# Reshaping a helical minibinder against an EAL domain-containing protein

A lone proline sits at one end of the binding site on this EAL domain-containing protein from Planococcaceae, in a loop just beyond a glycine. The rest of the site is mostly strand, with leucines interspersed among charged residues.

Target sequence: MRKLFQTGSSVTIEDFSSLRINGPYALLKLGPDFAIISSGEYRIEAIGTDLTVETLSEEVAVFTFTSITAMNVTTGAEKEALHDA

Starting minibinder, 94 residues: SPEYQRRPRFFKNLLTGIAYMAEEEPAYAKFMLKQILMLALRKHTPTLVDVLKELSEEVIQAALEAFDGNDPKTKKYGARFRKVLAEARALAAQ

Predicted starting complex, target first:
Amino acid sequence: MRKLFQTGSSVTIEDFSSLRINGPYALLKLGPDFAIISSGEYRIEAIGTDLTVETLSEEVAVFTFTSITAMNVTTGAEKEALHDA
Amino acid sequence: SPEYQRRPRFFKNLLTGIAYMAEEEPAYAKFMLKQILMLALRKHTPTLVDVLKELSEEVIQAALEAFDGNDPKTKKYGARFRKVLAEARALAAQ
């Protein structure tokens, strides 16, 4: 079997309601209407309603919302926290 | 099987890290503790007892407060959490 991409970190949205993160991550903050997670150099923020945590393992996190309405993926979150360059 | 079911250090570190944020963001820390503990209770996670034996009283108190709601789901899982916590404390006393 040959894959078109290497197994690594990924962020997936299904049905605009399920957020899956594959790869090493840290939970930065969760509320009823948002999730903020880091994975490597990326900060992932999902906005939605009625967040539920469905899976947490060392390299997989799955969150479900009634609906996801926005998602931001940015880099340099740690650099932004220390200083703006 | 899920890694948190076989890796109590991962699960303990996750809960401790969330409780650490409670100094700055207590409402979010309580929400996160509740969601993660409800997941562990729902899945009948076998390491939950072992993790609870090792958590600080500050983290345990925050978790108990996270279950202070009156809705049926919060009361159901709060009661289950308190039973598992009592089991962990009894085992730690041996």

All the structures and effects on binding described here came from computational prediction, not from laboratory measurement.

That proline, target Pro32, lay against Phe31 of the binder's second helix. The same helix brought Tyr28, Met32, Gln35, Ile36, Leu39 and Arg42 to the site. The binder's first helix added Phe10, Leu14 and Met21, and its loop residue Glu25 formed a salt bridge with target Lys29. Each step was compared with the best design so far, called the reference.

## 1. Tyrosine 28 to valine

With tyrosine 28 changed to valine, predicted binding improved. The tyrosine had rested against target Lys29, Gly31 and Phe34, whereas valine kept only Lys29, and binder Phe10 gained a contact with target Leu56. The smaller side chain may have let the helices settle more comfortably. Val28 was carried forward.

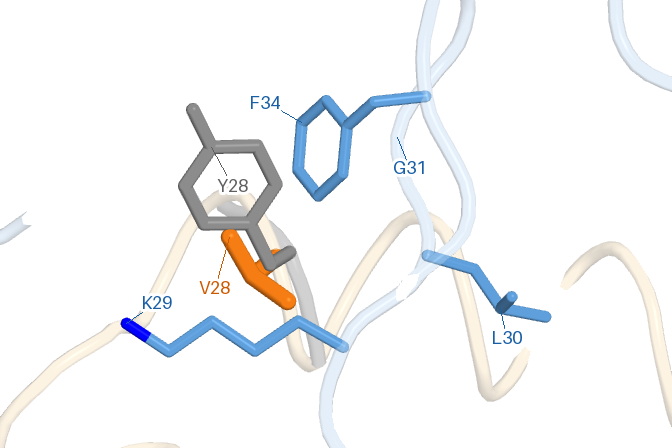
Tyrosine 28 to valine, with the old side chain gray, the new one orange, and target Lys29, Leu30, Gly31 and Phe34 blue. Each close-up shows one of several predicted models, with close polar atoms joined by dashes; the discussion ignores those that don't recur across predictions.

## 2. Phenylalanine 31 to tyrosine

The prediction was that changing phenylalanine 31 to tyrosine greatly weakened binding. Both rings lay against target Leu30, Gly31, Pro32 and Leu51. Tyrosine added a hydrogen bond to the Gly31 backbone, and binder Glu3 reached target Ser57. These contacts did not explain the loss, though partly burying a hydroxyl may have been costly.

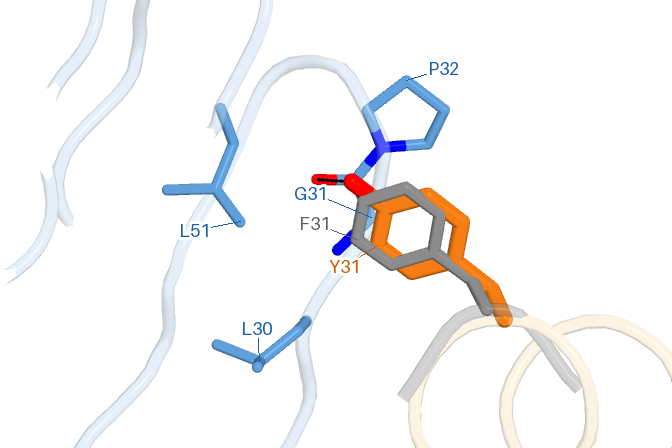
Phenylalanine 31 to tyrosine, beside target Leu30, Gly31, Pro32 and Leu51.

## 3. Glutamine 35 to isoleucine

The glutamine 35 to isoleucine variant was predicted to perform worse than the reference. Glutamine had leaned on target Val53, and isoleucine touched both Val53 and Leu30. The extra hydrophobic contact brought no benefit, perhaps because a branched, nonpolar residue suited this stretch of strand poorly.

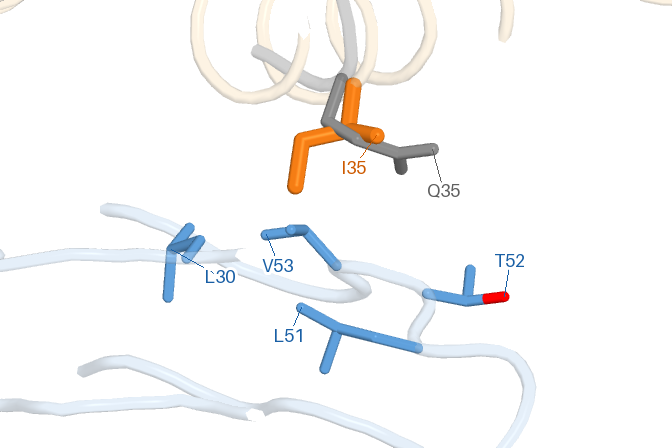
Glutamine 35 to isoleucine, with target Leu30, Leu51, Thr52 and Val53.

## 4. Methionine 32 to tyrosine

When methionine 32 became tyrosine, predicted binding fell sharply. Methionine had fitted against target Leu27, Lys29 and Leu30, but the variant could not be placed reliably on the target. A rigid ring probably could not follow the path of the flexible chain.

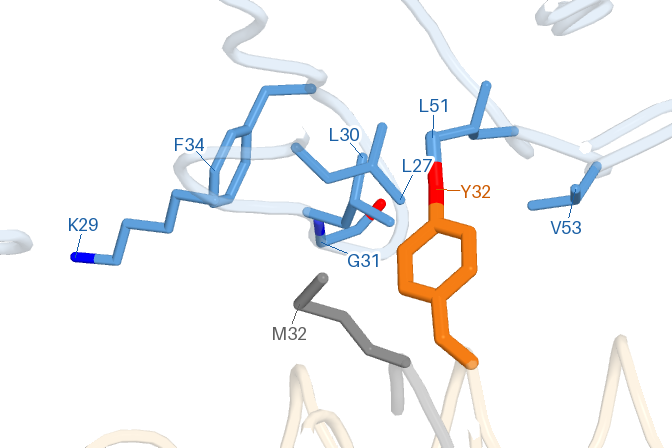
Methionine 32 to tyrosine, with target residues including Leu27, Lys29 and Leu30.

## 5. Phenylalanine 31 to methionine

Changing phenylalanine 31 to methionine was expected to weaken binding severely. Methionine still met target Gly31 and Pro32 but lost Leu30 and Leu51, suggesting that hydrophobicity without the ring's breadth was insufficient.

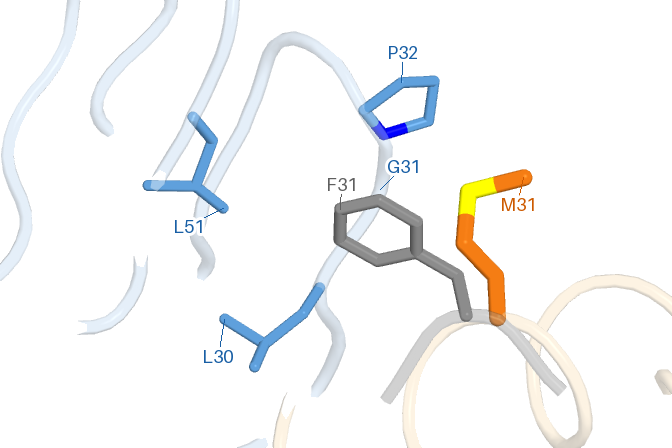
Phenylalanine 31 to methionine, near target Leu30, Gly31, Pro32 and Leu51.

## 6. Phenylalanine 31 to alanine

The phenylalanine 31 to alanine variant fared far worse than the reference in the modelling. No dependable binding arrangement emerged. A methyl group presumably left bare the patch around target Pro32 that the ring had covered.

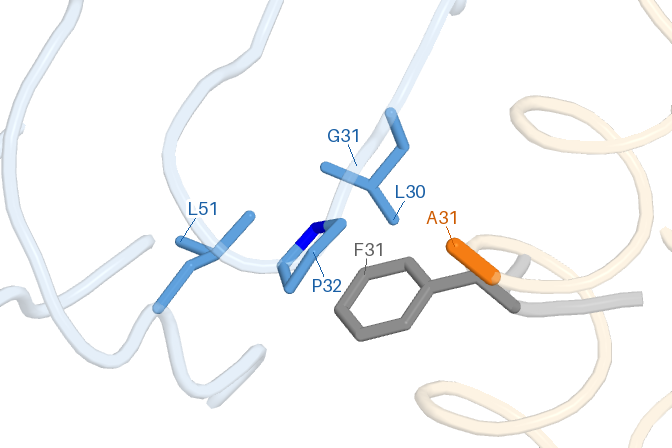
Phenylalanine 31 to alanine, with target Leu30, Gly31, Pro32 and Leu51.

## 7. Arginine 7 to tyrosine

With arginine 7 changed to tyrosine, predicted binding weakened. This first-helix arginine had made no lasting contact with the target, and tyrosine only grazed target Leu56. So marginal a contact may not have repaid the loss of a soluble, helix-friendly residue.

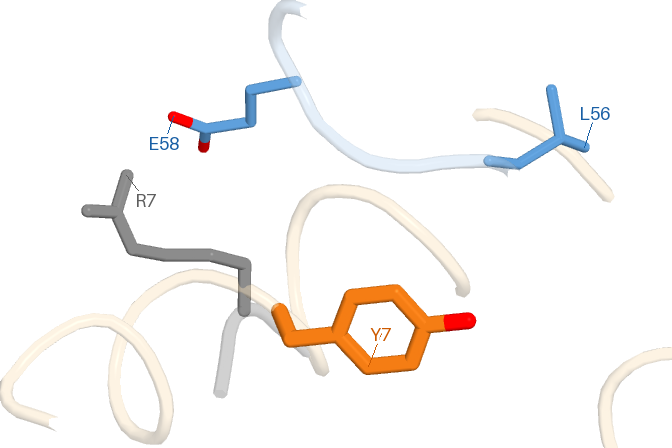
Arginine 7 to tyrosine, with target Leu56 and Glu58.

## 8. Arginine 7 to histidine and phenylalanine 31 to tryptophan

Together, arginine 7 to histidine and phenylalanine 31 to tryptophan were predicted to weaken binding greatly. The complex was too uncertain to assign new contacts. Tryptophan may have been too bulky for phenylalanine's place beside target Pro32, but neither change was tested alone.

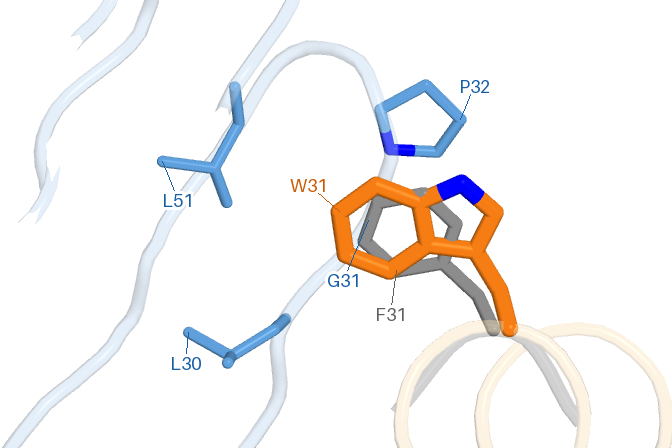
Phenylalanine 31 to tryptophan, beside target Leu30, Gly31, Pro32 and Leu51.

## 9. Methionine 21 to aspartate

The methionine 21 to aspartate variant fell below the reference in computed binding. From the first helix, methionine had brushed target Leu28 and Lys29. Aspartate held no contact, even with the lysine, and binder Leu14 lost target Leu27. A short, charged residue may have unsettled the nearby hydrophobic packing.

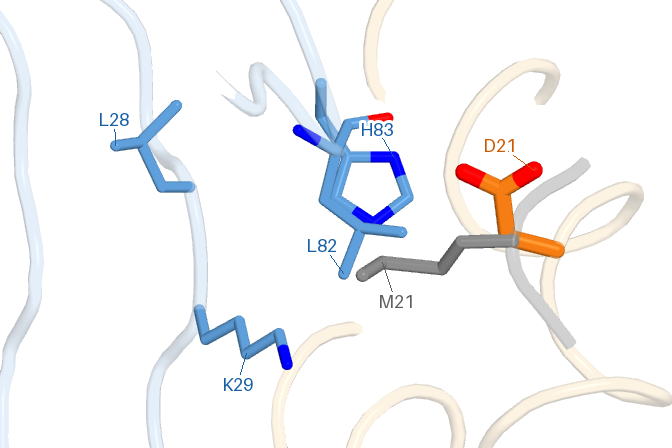
Methionine 21 to aspartate, with target Leu28, Lys29, Leu82 and His83.

## 10. Leucine 39 to arginine

Once leucine 39 was changed to arginine, predicted binding dropped steeply. Leucine had lain along target Glu54, Thr55 and Leu56, and the variant found no convincing position. Despite the nearby glutamate, this spot seemed to need compact nonpolar packing more than a positive charge.

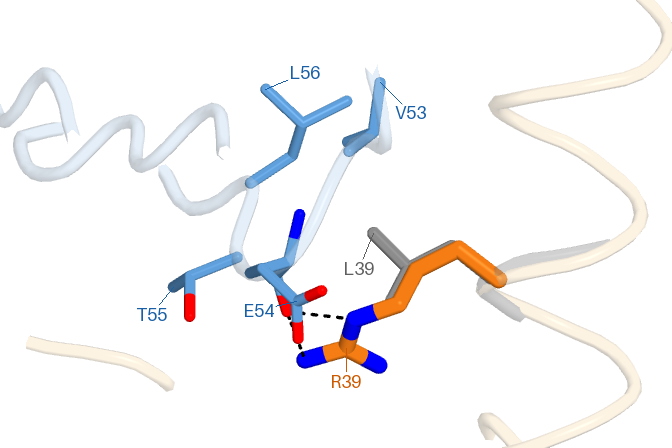
Leucine 39 to arginine, alongside target Val53, Glu54, Thr55 and Leu56.

## 11. Glutamine 35 to histidine

The prediction for glutamine 35 to histidine was weaker binding. Glutamine's packing against target Val53 gave way to glancing contacts with Leu51 and Val53. The ring was possibly less adaptable here than a flexible polar chain.

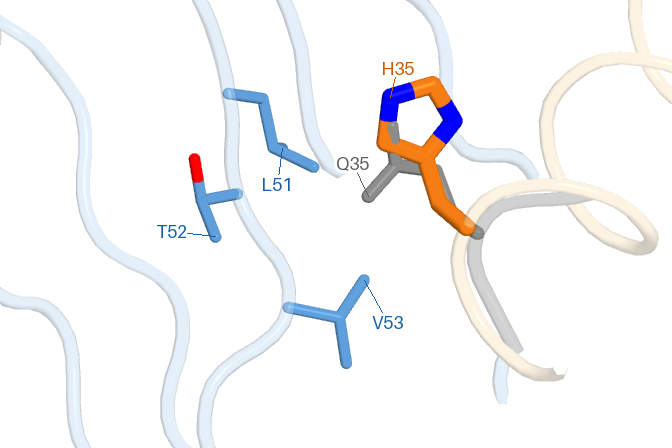
Glutamine 35 to histidine, near target Leu51, Thr52 and Val53.

## 12. Methionine 32 to leucine

The methionine 32 to leucine variant was modelled as far worse than the reference. Where methionine had engaged target Leu27, Lys29 and Leu30, even this conservative change left no trustworthy complex. Taken with the tyrosine result, that pointed to a need for a slender, unbranched chain.

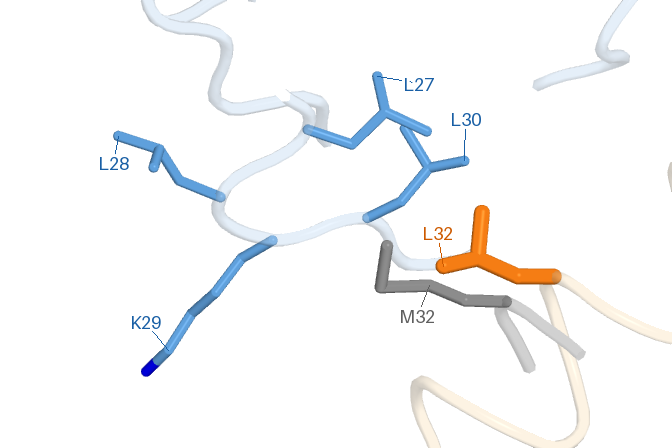
Methionine 32 to leucine, with target Leu27, Leu28, Lys29 and Leu30.

## 13. Phenylalanine 31 to leucine

With phenylalanine 31 changed to leucine, expected binding became much weaker. The binder's placement was no longer clear. Leucine probably could not reproduce the flat face that phenylalanine had offered to target Gly31 and Pro32.

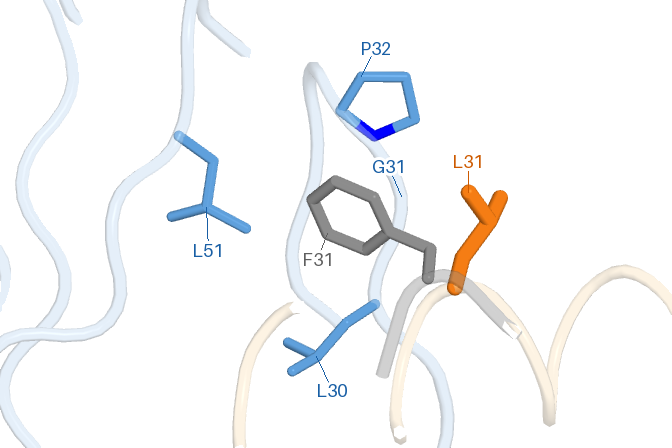
Phenylalanine 31 to leucine, beside target Leu30, Gly31, Pro32 and Leu51.

## 14. Phenylalanine 31 to tyrosine and leucine 39 to alanine

Combining phenylalanine 31 to tyrosine with leucine 39 to alanine was predicted to weaken binding drastically. Tyrosine kept target Gly31 and Pro32 and hydrogen-bonded to the Leu51 backbone, but lost the packing against Leu30 and Leu51. Alanine gave up target Glu54 through Leu56 and merely skimmed Val53. Tyrosine alone had already been very damaging, so alanine's share remained unclear.

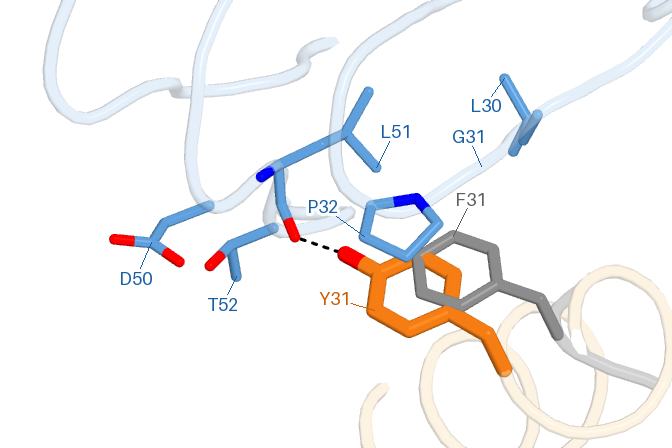
Phenylalanine 31 to tyrosine, with target residues including Gly31, Pro32 and Leu51.

## 15. Phenylalanine 31 to serine

The phenylalanine 31 to serine variant came out far behind the reference in predicted binding. Serine traded the ring's packing for a hydrogen bond to the target Leu30 backbone. Binder Leu39 gained target Val53, while binder Leu14 lost target Leu27. The polar bond apparently could not replace the buried surface.

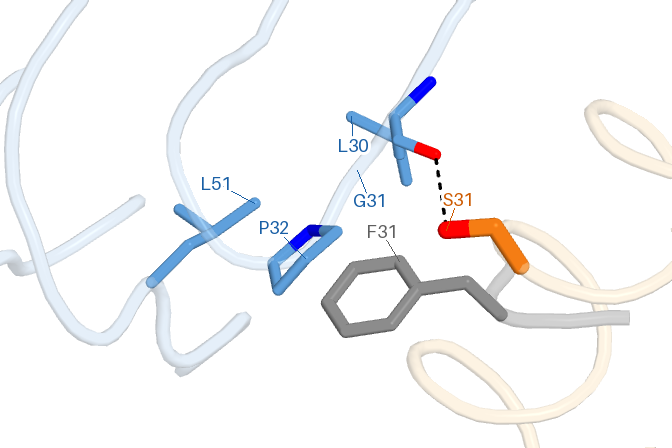
Phenylalanine 31 to serine, near target Leu30, Gly31, Pro32 and Leu51.

## 16. Glutamine 35 to glutamate and lysine 53 to methionine

When glutamine 35 to glutamate and lysine 53 to methionine entered the binder together, predicted binding improved. Glutamate exchanged glutamine's packing against target Val53 for light contacts with Leu51, Thr52 and Val53. Binder position 53, in the third helix, had no persistent target contact before or after. The contacts did not explain the gain, and neither change could be credited alone. Both joined Val28 in the reference.

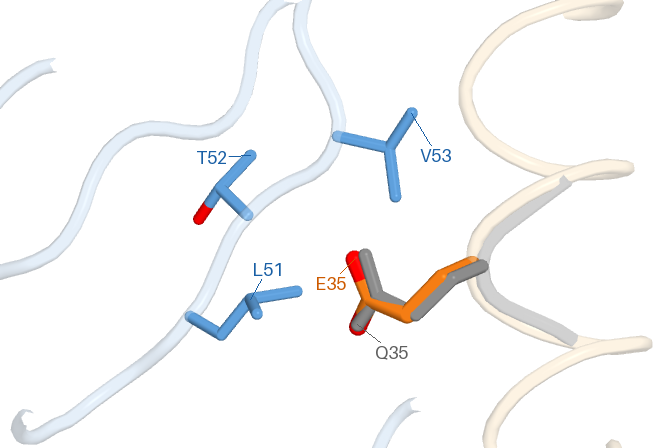
Glutamine 35 to glutamate, with target Leu51, Thr52 and Val53.

## 17. Alanine 40 to methionine

Changing alanine 40 to methionine was predicted to strengthen binding. Neither residue at this second-helix position engaged the target steadily. However, binder Arg6 now met target Glu58, and binder Lys43 formed a salt bridge with target Glu54. Methionine may have acted indirectly, by adjusting the binder's own packing, and it was kept.

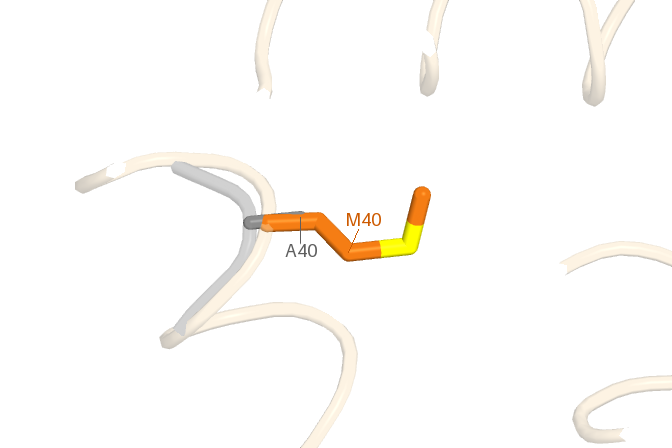
Alanine 40 to methionine, with no target residue close enough to be drawn.

## The resulting design

The best design came from step 17 and carried Val28, Glu35, Met40 and Met53. Its predicted binding was far better than that of the starting design, and its interface was modelled with confidence.

Final sequence: SPEYQRRPRFFKNLLTGIAYMAEEEPAVAKFMLKEILMLMLRKHTPTLVDVLMELSEEVIQAALEAFDGNDPKTKKYGARFRKVLAEARALAAQ

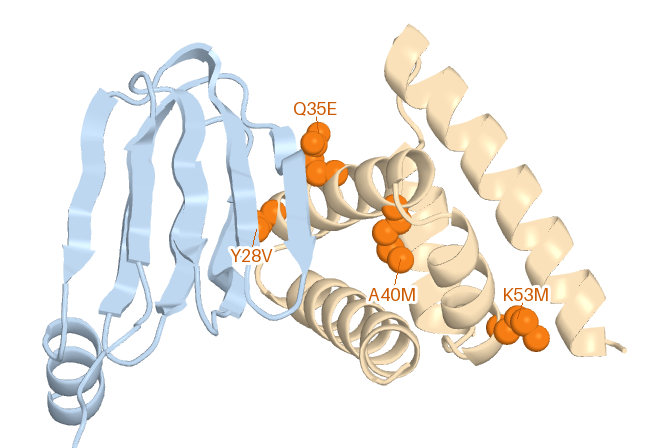
The final complex, with the target pale blue, the binder pale orange and the side chains that differ from the start as orange spheres.

## What this target wants from a binder

The predictions favored a closely fitted hydrophobic face on the binder's second helix. It needed phenylalanine's flat, nonpolar ring at 31 against target Leu30, Gly31, Pro32 and Leu51, a flexible methionine at 32 against target Leu27, Lys29 and Leu30, and leucine at 39 along target Glu54 through Leu56. Binder Phe10, Phe11 and Ile36 also gathered around target Leu56, and binder Leu14 covered target Leu27, though none of these four was varied.

Polar contacts, likewise untested by substitution, bordered that face. Binder Glu25, Arg6 and Lys43 paired with target Lys29, Glu58 and Glu54, respectively, while binder Arg42 and Lys43 hydrogen-bonded to the target backbone at Val53 and Glu54.

Elsewhere in the binder, the predictions preferred valine over tyrosine at 28, methionine at 40, and glutamate at 35 together with methionine at 53. They disfavored isoleucine or histidine at 35, aspartate at 21 and tyrosine at 7. Above all, they argued against arginine at 39 and every replacement tried for Phe31 or Met32, even those that added a hydrogen bond.